# Side-chain requirements of a nanobody against an RpiR-type helix-turn-helix protein

The target was an HTH RpiR-type domain-containing protein from Mesorhizobium, and the sequence used may represent only one domain of it. The site addressed by the nanobody (VHH) was largely helical, with aliphatic side chains set among polar and mostly basic neighbours.

Target sequence: MKDAISATRPAIASSSGTASAACVPPSDLTALKQRLIGNSRALSKVVTRIARFALENPAEIAMSNGRKIANLLAVSPSSVTRFATALGFQNYAELRRFFQREVIKARQARN

Starting nanobody: DVQLVESGGGLVQAGGSLGLSCAASGTIPDIFYAGWYRQAPGKQREMVATSLFETSTFYADSAKGRFTISRDNAKNTVYLQMNSLKPEDTAVYYCNYFAYGGSDKGKDYWGQGTQVTVSS

Backbone model:
């Protein structure tokens, strides 16, 4: 069962209440890719452009705040925020920290 | 109107290999992903392999290590090489594109399917 749902409120459980898979950030890059495919119908073209950039340039995401990414891609800062929340992160900063961890893991695996 | 045509299906012995292809009748712009799904009798359709933005791939656990997805954008074609086939791989295989096509709302494109049968 690859898309389990986490509950976060009093009326909990997978089938009840206020929780969804989108409220839980992906644990690794593979999970992030699965989330993008699973959420594809809910993503706008602009958010999808940001997603492509992030997968092609993970180090740039890891190094840059949301305003810089918005400028680089000529998108609104709110679109960068929506990209992060669509993947289950609370905000762009949390998504950035995720990418920092993944970039470090990839460099260590090459050694 | 773009049509997807799968080919390469057929009957093969367990342990054998098959290569599937899916040709699109024209260019599909702004592709989010292209890939392969399968549906065995009495089961739900499941994803097998997906080429996300042509830069990343995702495989179902049942396909990892045996199947390889690839794309040739010049020919508007996506391929699935299937090795070490097992009887449980028997299914109708469908190619799928999900793309924005220049709009803000994505659209699915599906082929009609090609039968793969793996005998023991």
């Amino acid at each position: 069962m690859k898309d389990a749902i986490s509950a976060t409120r009093p009326a909990i459980a997978s089938s009840s209440g206020t929780a969804s898979a989108a409220c839980v950030p992906p644990s690794d890059l593979t999970a992030l890719k699965q989330r993008l495919i699973g959420n594809s119908r809910a993503l706008s073209k602009v958010v999808t452009r940001i997603a492509r950039f992030a997968l092609e340039n993970p180090a740039e995401i890891a190094m840059s705040n949301g305003r810089k990414i918005a400028n680089l891609l000529a998108v609104s800062p709110s679109s960068v925020t929506r990209f992060a929340t669509a993947l289950g992160f609370q905000n762009y900063a949390e998504l950035r920290r995720f990418f920092q961890r993944e970039v470090i893991k990839a460099r260590q695996a090459r050694n | 109107d773009v049509q997807l045509v799968e080919s390469g299906g057929g009957l093969v012995q367990a342990g054998g290999s098959l290569g599937l292809s899916c040709a699109a009748s024209g260019t599909i712009p702004d592709i989010f992903y292209a890939g392969w799904y399968r549906q065995a009798p009495g089961k739900q359709r499941e994803m097998v392999a997906t080429s996300l933005f042509e830069t990343s791939t995702f495989y179902a656990d049942s396909a990892k290590g045996r199947f390889t997805i690839s794309r040739d954008n010049a020919k508007n074609t996506v391929y699935l090489q299937m090795n070490s086939l097992k009887p449980e791989d028997t299914a109708v295989y469908y190619c799928n594109y999900f793309a924005y096509g220049g709009s803000d709302k994505g659209k699915d494109y599906w082929g009609q399917g090609t039968q793969v049968t793996v005998s023991s």

Residues are numbered sequentially along each chain, without an antibody numbering scheme. All structures were predicted, and every change in binding was computed from them rather than measured.

In the starting model, binder residues F32, Y33, L52, F53 and F58 covered the target's hydrophobic L36, I37, L43, A51 and L55. From CDR3, F98 and Y100 met the target between S40 and T48, while the binder's D30 and D108 formed salt bridges with target K45 and R41, respectively. Each trial was built on and compared with the baseline, meaning the best design up to that point.

## 1. Y100M

The first trial replaced Y100 in CDR3 with methionine. The tyrosine had lain against target S44, K45 and T48, hydrogen-bonding to T48 and to the backbone of L43. The result was a predicted loss, and the mutation was dropped. No reliable pose emerged, but methionine has neither a ring nor a hydroxyl and probably could not reproduce that combination of packing and hydrogen bonding.

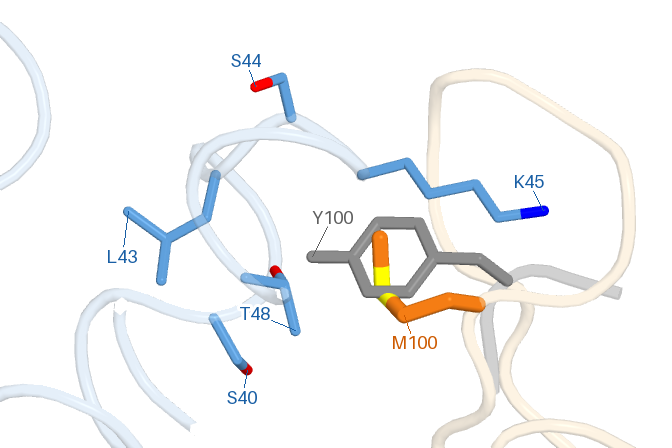
Y100M beside target L43, S44, K45 and T48, with the old side chain in gray, the new one in orange and target residues in blue. These views use one predicted model apiece and draw its polar contacts as dashes; the discussion ignores those that don't recur across predictions.

## 2. F32M and F98V

Two binder phenylalanines were exchanged for non-aromatic residues. F32 in CDR1 had sat among target L36, S40, L43 and T48, and F98 in CDR3 against S40 and R41. The variant was a far poorer predicted binder and could not be placed with confidence. Losing broad, flat packing surfaces is a plausible cause, although the cost cannot be assigned to either mutation.

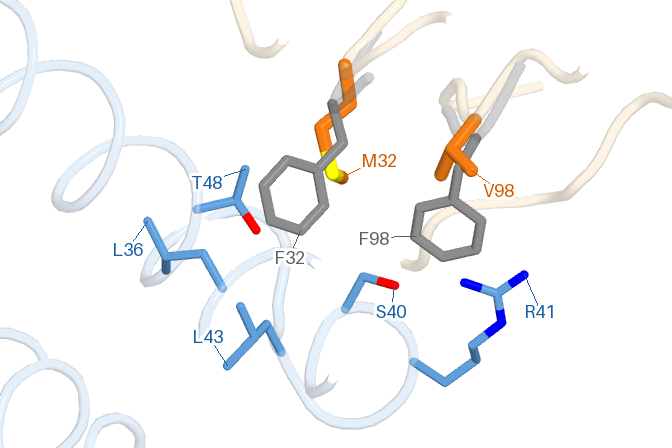
F32M and F98V with target L36, S40, R41, L43 and T48.

## 3. L52T

L52 in CDR2, which rested on target K33 and L55, became threonine. A large predicted loss followed, so leucine stayed. The new contacts were uncertain, but a shorter, more polar side chain would be expected to cover less of the target's leucine and of the hydrocarbon stem of its lysine.

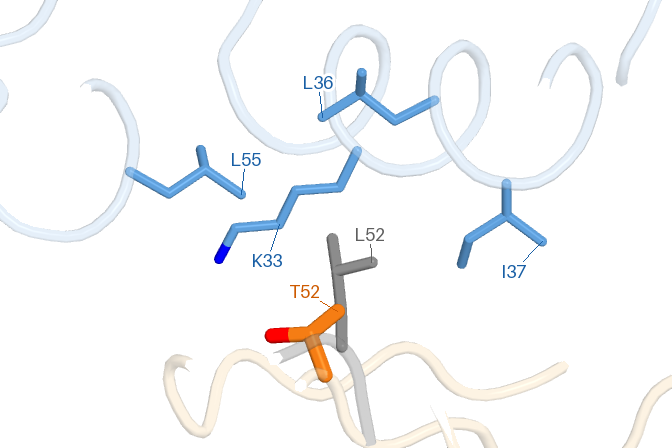
L52T near target K33, L36, I37 and L55.

## 4. S56G and F98P

This trial removed the side chain of CDR2 residue S56, which touched target K33, and put proline where F98 had met target S40 and R41. Predicted binding fell sharply, and the model gave no dependable arrangement of the complex. Glycine loosens a backbone while proline constrains it, so either mutation might have altered loop shape as well as removing packing surface.

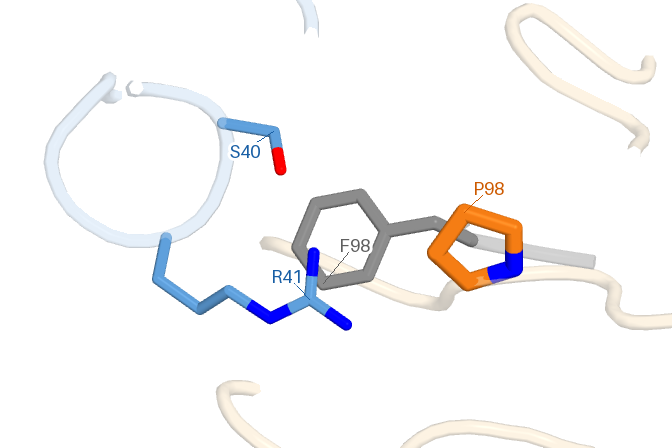
F98P beside target S40 and R41.

## 5. F58W and F98E

F58 in CDR2, lying along target T30, Q34 and I37, was enlarged to tryptophan, while F98, next to target S40 and R41, became glutamate. Together they produced a large predicted loss, with no trustworthy pose. Glutamate could in principle pair with R41, but any such benefit was apparently outweighed by the missing ring, the added bulk at position 58, or both.

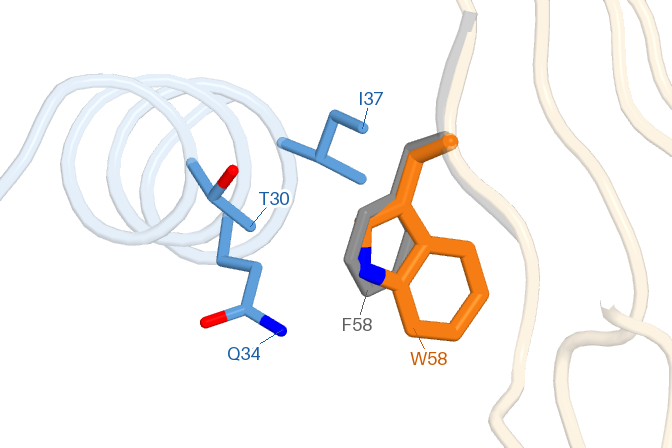
F58W alongside target T30, Q34 and I37.

## 6. Y100I

Isoleucine took the place of Y100, which had engaged the target from L43 to K45 and at T48. This made a much poorer predicted binder, whose contacts could not be established. Considered alongside methionine, the result suggested that hydrophobicity alone was insufficient at a site offering hydrogen-bond partners.

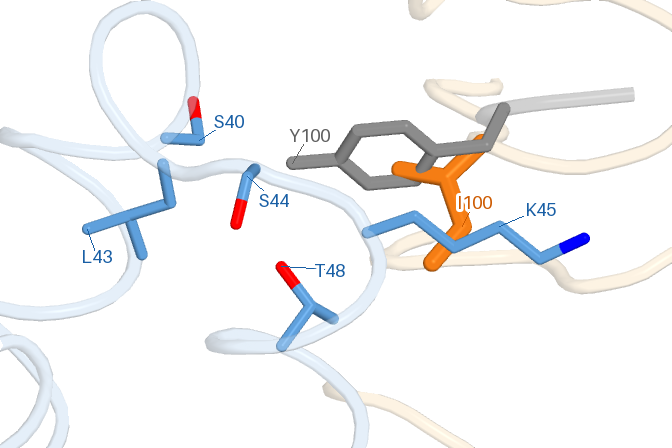
Y100I with target S40, L43, S44, K45 and T48.

## 7. F58Y and F98L

A hydroxyl was added to the binder's F58, the ring against target T30, Q34 and I37, and leucine replaced F98 over target S40 and R41. The predicted loss was large, and neither mutation was kept. Both are conservative substitutions, which hinted at a strict shape requirement at one position or both, though no firm pose was available to confirm this.

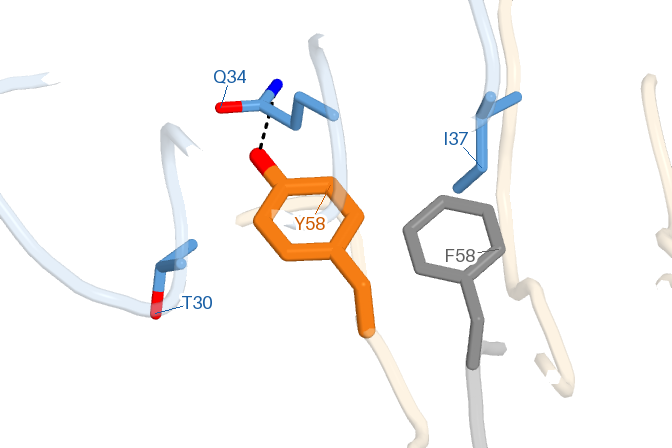
F58Y next to target T30, Q34 and I37.

## 8. S103N

S103 in CDR3, which only grazed target K45, was changed to asparagine. Predicted binding was essentially unchanged, and the baseline kept its serine. Asparagine made the same marginal contact, as might be expected of a polar exchange at the rim of an interface.

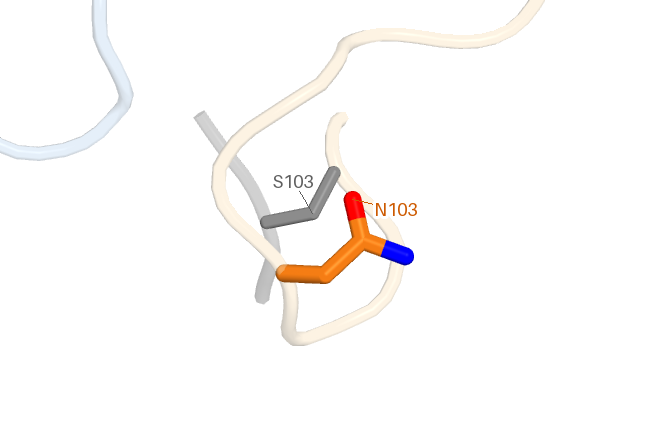
S103N, with no target residue near enough to be drawn.

## 9. Y100T

Threonine was substituted for Y100, the binder's hydrogen-bond partner for target T48 and the L43 backbone. The outcome was a large predicted loss without a well-defined pose. Threonine has a hydroxyl, but probably holds it too close to the main chain to reach the same partners. Like isoleucine, it also branches at the beta carbon, which may be why both fared worse than the longer, flexible methionine.

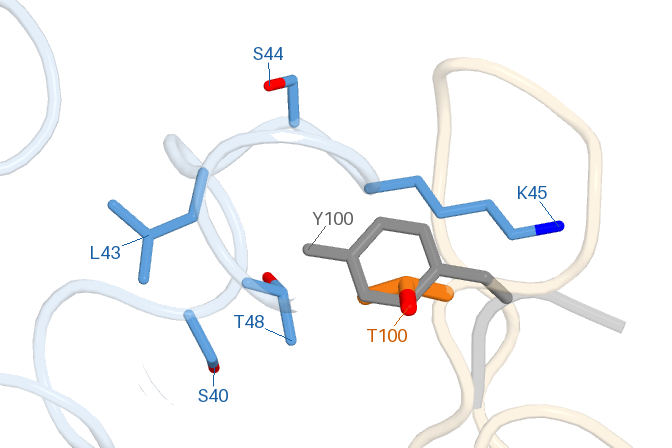
Y100T near target L43, S44, K45 and T48.

## 10. F98W

Here the binder's F98, in contact with target S40 and R41, was mutated alone, to tryptophan. The variant was a far poorer predicted binder, and its placement was unresolved. This isolated position 98 as sensitive and showed that aromatic character was not enough in the model. The larger indole may not have fitted the space occupied by the phenyl ring.

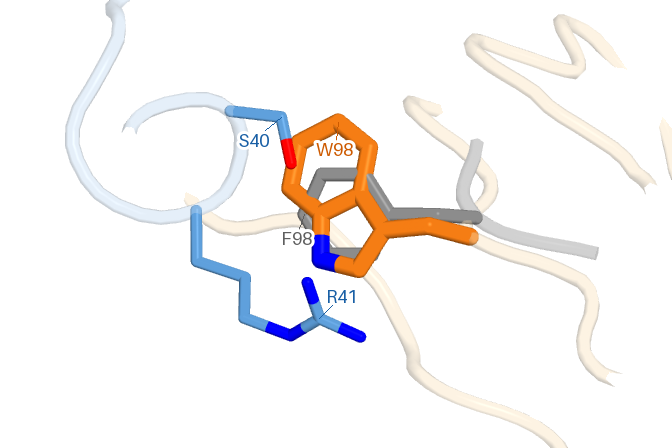
F98W with target S40 and R41.

## 11. D104Y

D104 in CDR3, in only glancing contact with target S44 and K45, became tyrosine. A predicted loss resulted, leaving the starting design as the baseline. The variant had no reliable pose, and the slight original contacts do not explain the outcome. Aspartate may have supported the loop's shape or offered longer-range attraction to the basic site.

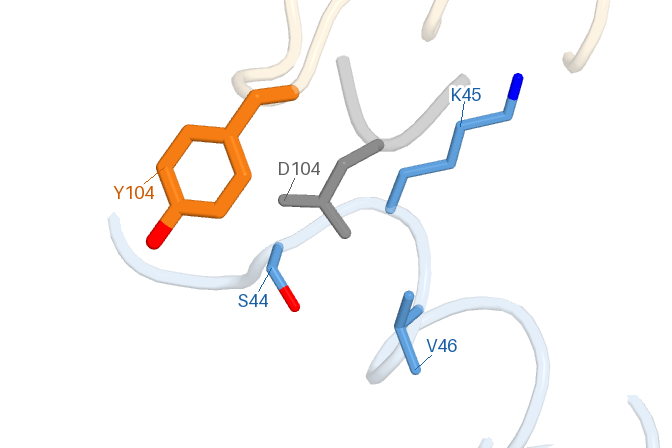
D104Y near target S44, K45 and V46.

## 12. K107Y

Tyrosine replaced K107, a CDR3 residue with no persistent contact with the target. The mutation brought a predicted gain and entered the baseline.

Y107 made no lasting contact either, but the pose shifted. Binder Y33 now packed against target S40 and hydrogen-bonded to it, and binder L52 moved from target L55 to L36. Meanwhile, S56 lost its contact with target K33, and Y100 its hydrogen bond to target T48. The benefit was presumably indirect, arising from a change in CDR3 conformation or from less positive charge facing a basic target.

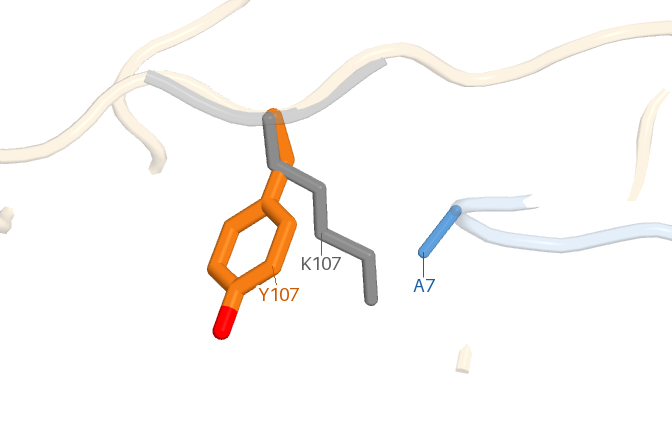
K107Y with target A7.

## 13. D108S

In the new baseline, D108 of CDR3 lay against target R9 and formed salt bridges with both R9 and R41. Changing it to serine gave a better predicted binder, and D108S was carried forward with K107Y.

The pose shifted again, with S108 touching target D3 and the salt bridges gone. A small neutral residue may sit more comfortably near that aspartate, and exposed salt bridges often contribute little once the cost of shedding water is paid. The contacts alone, however, do not fully account for the gain.

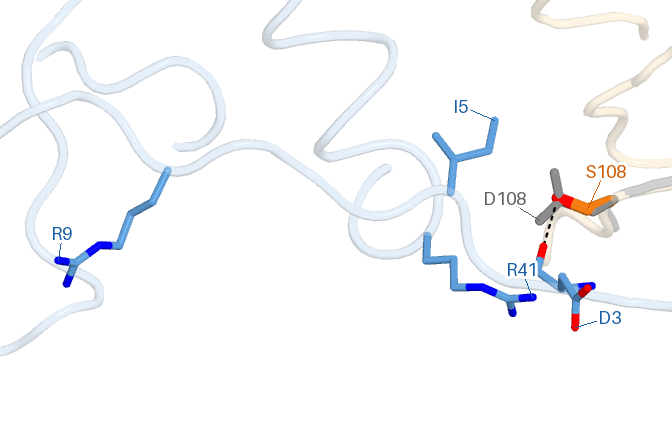
D108S among target D3, I5, R9 and R41.

## 14. F32Y and F58Q

The binder's F32, surrounded by target L36, S40, L43 and T48, became tyrosine, and F58, now spanning target T30, K33, Q34 and I37, became glutamine. The pair caused a large predicted loss and was discarded.

Y32 kept its neighbours and added a hydrogen bond to the backbone of target L36, whereas Q58 retained only K33. Elsewhere, binder Y33 let go of target S40, and binder L52 traded target I37 for L55. Reduced coverage of the helix by residue 58 is a likely cause, but the extra hydroxyl at 32 could also have disturbed the fit.

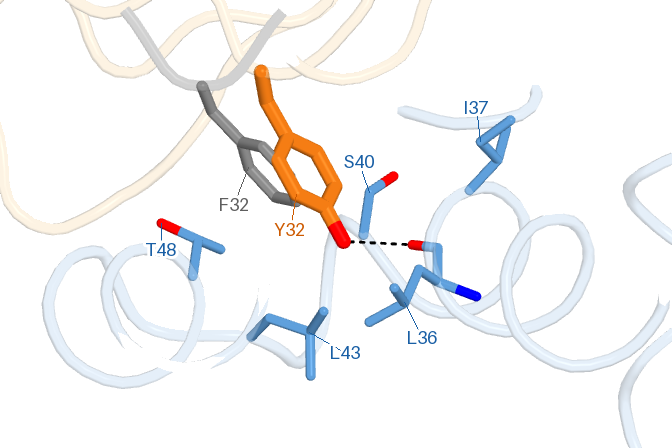
F32Y among target L36, I37, S40, L43 and T48.

## 15. S56K and F98T

Lysine replaced S56, by then only brushing target K33 and L55, and threonine replaced F98 against target S40 and R41. The variant was a much poorer predicted binder than the baseline, with no credible pose. Repulsion between the new lysine and target K33 is possible, as is a cost from losing the phenyl ring, and the trial could not separate the two.

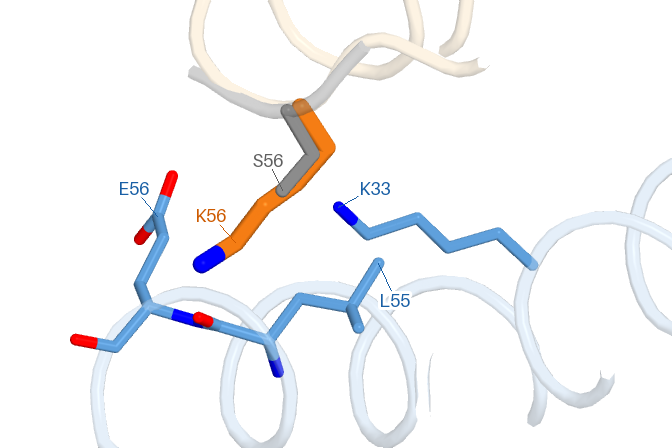
S56K near target K33, L55 and E56.

## 16. Y33H and L52I

Y33 in CDR1, which lay against target I37 and S40 and hydrogen-bonded to the latter, was changed to histidine. At the same time L52, then touching target L36 and I37, became isoleucine. The combination yielded a predicted gain, and both mutations joined the baseline.

H33 preserved the I37 contact and the bond to S40, while I52 reached target K33, I37 and L55. Binder S56 gained a hydrogen bond to K33 and contact with L55, which binder F53 no longer touched. A smaller ring and a differently branched aliphatic residue may have let CDR2 settle more favorably, though neither can be credited alone. Isoleucine shares threonine's beta branching, so the earlier loss with L52T more likely reflected size or polarity.

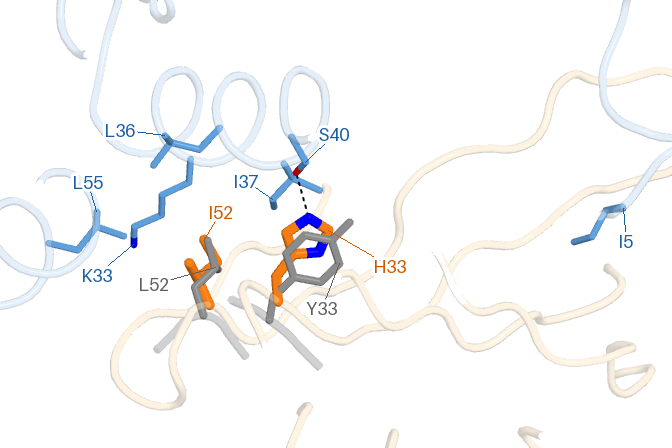
Y33H and L52I with target K33, L36, I37, S40 and L55.

## 17. H33R

The newly introduced H33, resting on target I37 and bonded to S40, was mutated to arginine. Predicted binding dropped steeply, and histidine was retained.

Arginine kept both local interactions, but others changed. The binder's framework residue M47 parted from target I37, I52 parted from target L55, and T55 lost a hydrogen bond to target E56, although F53 regained L55. The long, charged side chain may have unsettled its neighbours and been poorly suited to an already basic surface.

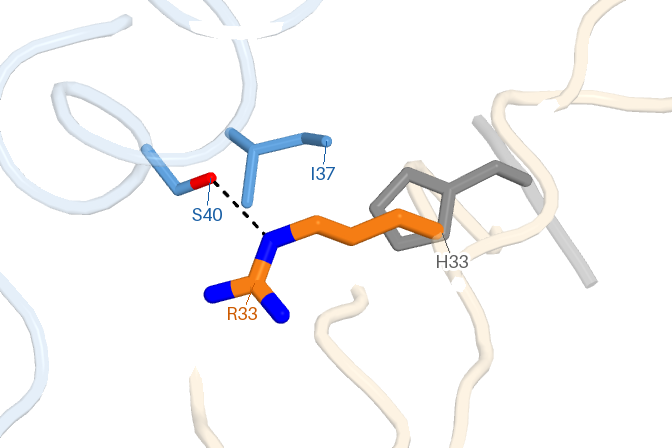
H33R beside target I37 and S40.

## 18. Y59V

Valine replaced Y59, a CDR2 residue that made no consistent contact with the target. There was no appreciable predicted change, and the baseline stood. V59 likewise stayed clear of the target, and although binder T55 stopped packing against target E56, this appeared to cost little.

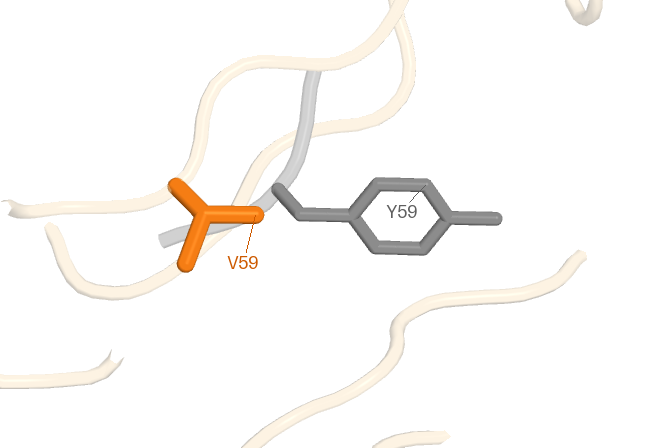
Y59V, with no target residue close enough to appear.

## 19. S103Y

S103 in CDR3, still at the fringe of target K45, was enlarged to tyrosine. The variant was about level with the baseline in predicted binding and was not adopted. Like asparagine before it, tyrosine scarcely reached K45, suggesting that this position faced mostly solvent.

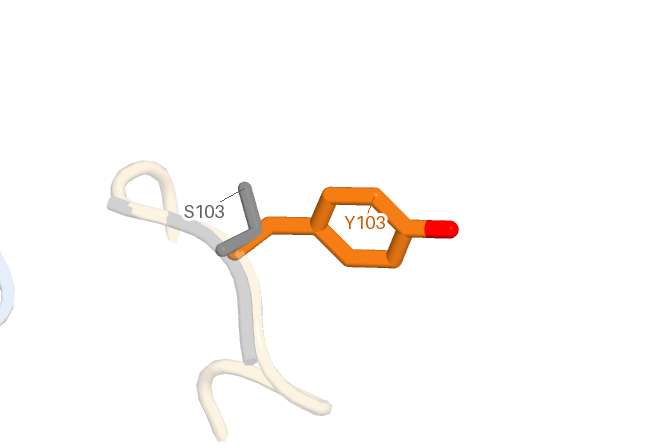
S103Y, with no target residue within drawing distance.

## The resulting design and what the predictions favor

The best design was the baseline established in trial 16, carrying Y33H, L52I, K107Y and D108S. It was a far better predicted binder than the starting nanobody, and its interface was modelled with confidence.

Final nanobody: DVQLVESGGGLVQAGGSLGLSCAASGTIPDIFHAGWYRQAPGKQREMVATSIFETSTFYADSAKGRFTISRDNAKNTVYLQMNSLKPEDTAVYYCNYFAYGGSDKGYSYWGQGTQVTVSS

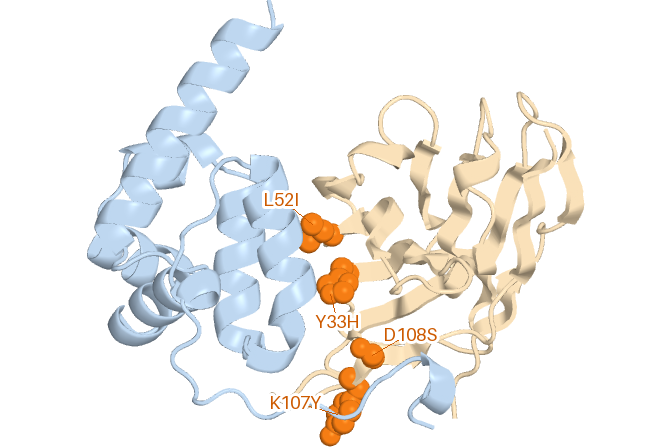
The whole final complex, with the target in pale blue, the binder in pale orange and the side chains of Y33H, L52I, K107Y and D108S as orange spheres.

Against this target, the predictions favor an interface carried by closely fitted aromatic side chains. Binder F32 sat among target L36, S40, L43 and T48, F53 covered T48, A51 and R52, and F58 lay along the helix from T30 to I37. The clearest evidence concerned F98, over target S40 and R41, and Y100, bonded to the backbone of target L43, since single mutations at each gave predicted losses. F32 and F58 were changed only in double mutants, while F53 and the salt bridge from binder D30 to target K45 went untested.

Around target I37, the predictions favor a ring that can hydrogen-bond to S40 at binder position 33 and a substantial aliphatic residue at 52, with histidine and isoleucine the best pairing tried. Small polar CDR2 residues completed that edge, T55 bonding to target E56, and S56 and the T57 backbone to target K33. In CDR3, tyrosine at 107 and serine at 108 were preferred to the original charged residues, whereas the changes at 103, like that at 59 in CDR2, made little difference.

The predictions argue against replacing F98 or Y100, shortening residue 52 to threonine, placing arginine at 33, or exchanging D104 for tyrosine. They favor mutations that preserve the fit of the whole interface, which a hydrogen bond gained or kept at the mutated residue did not guarantee.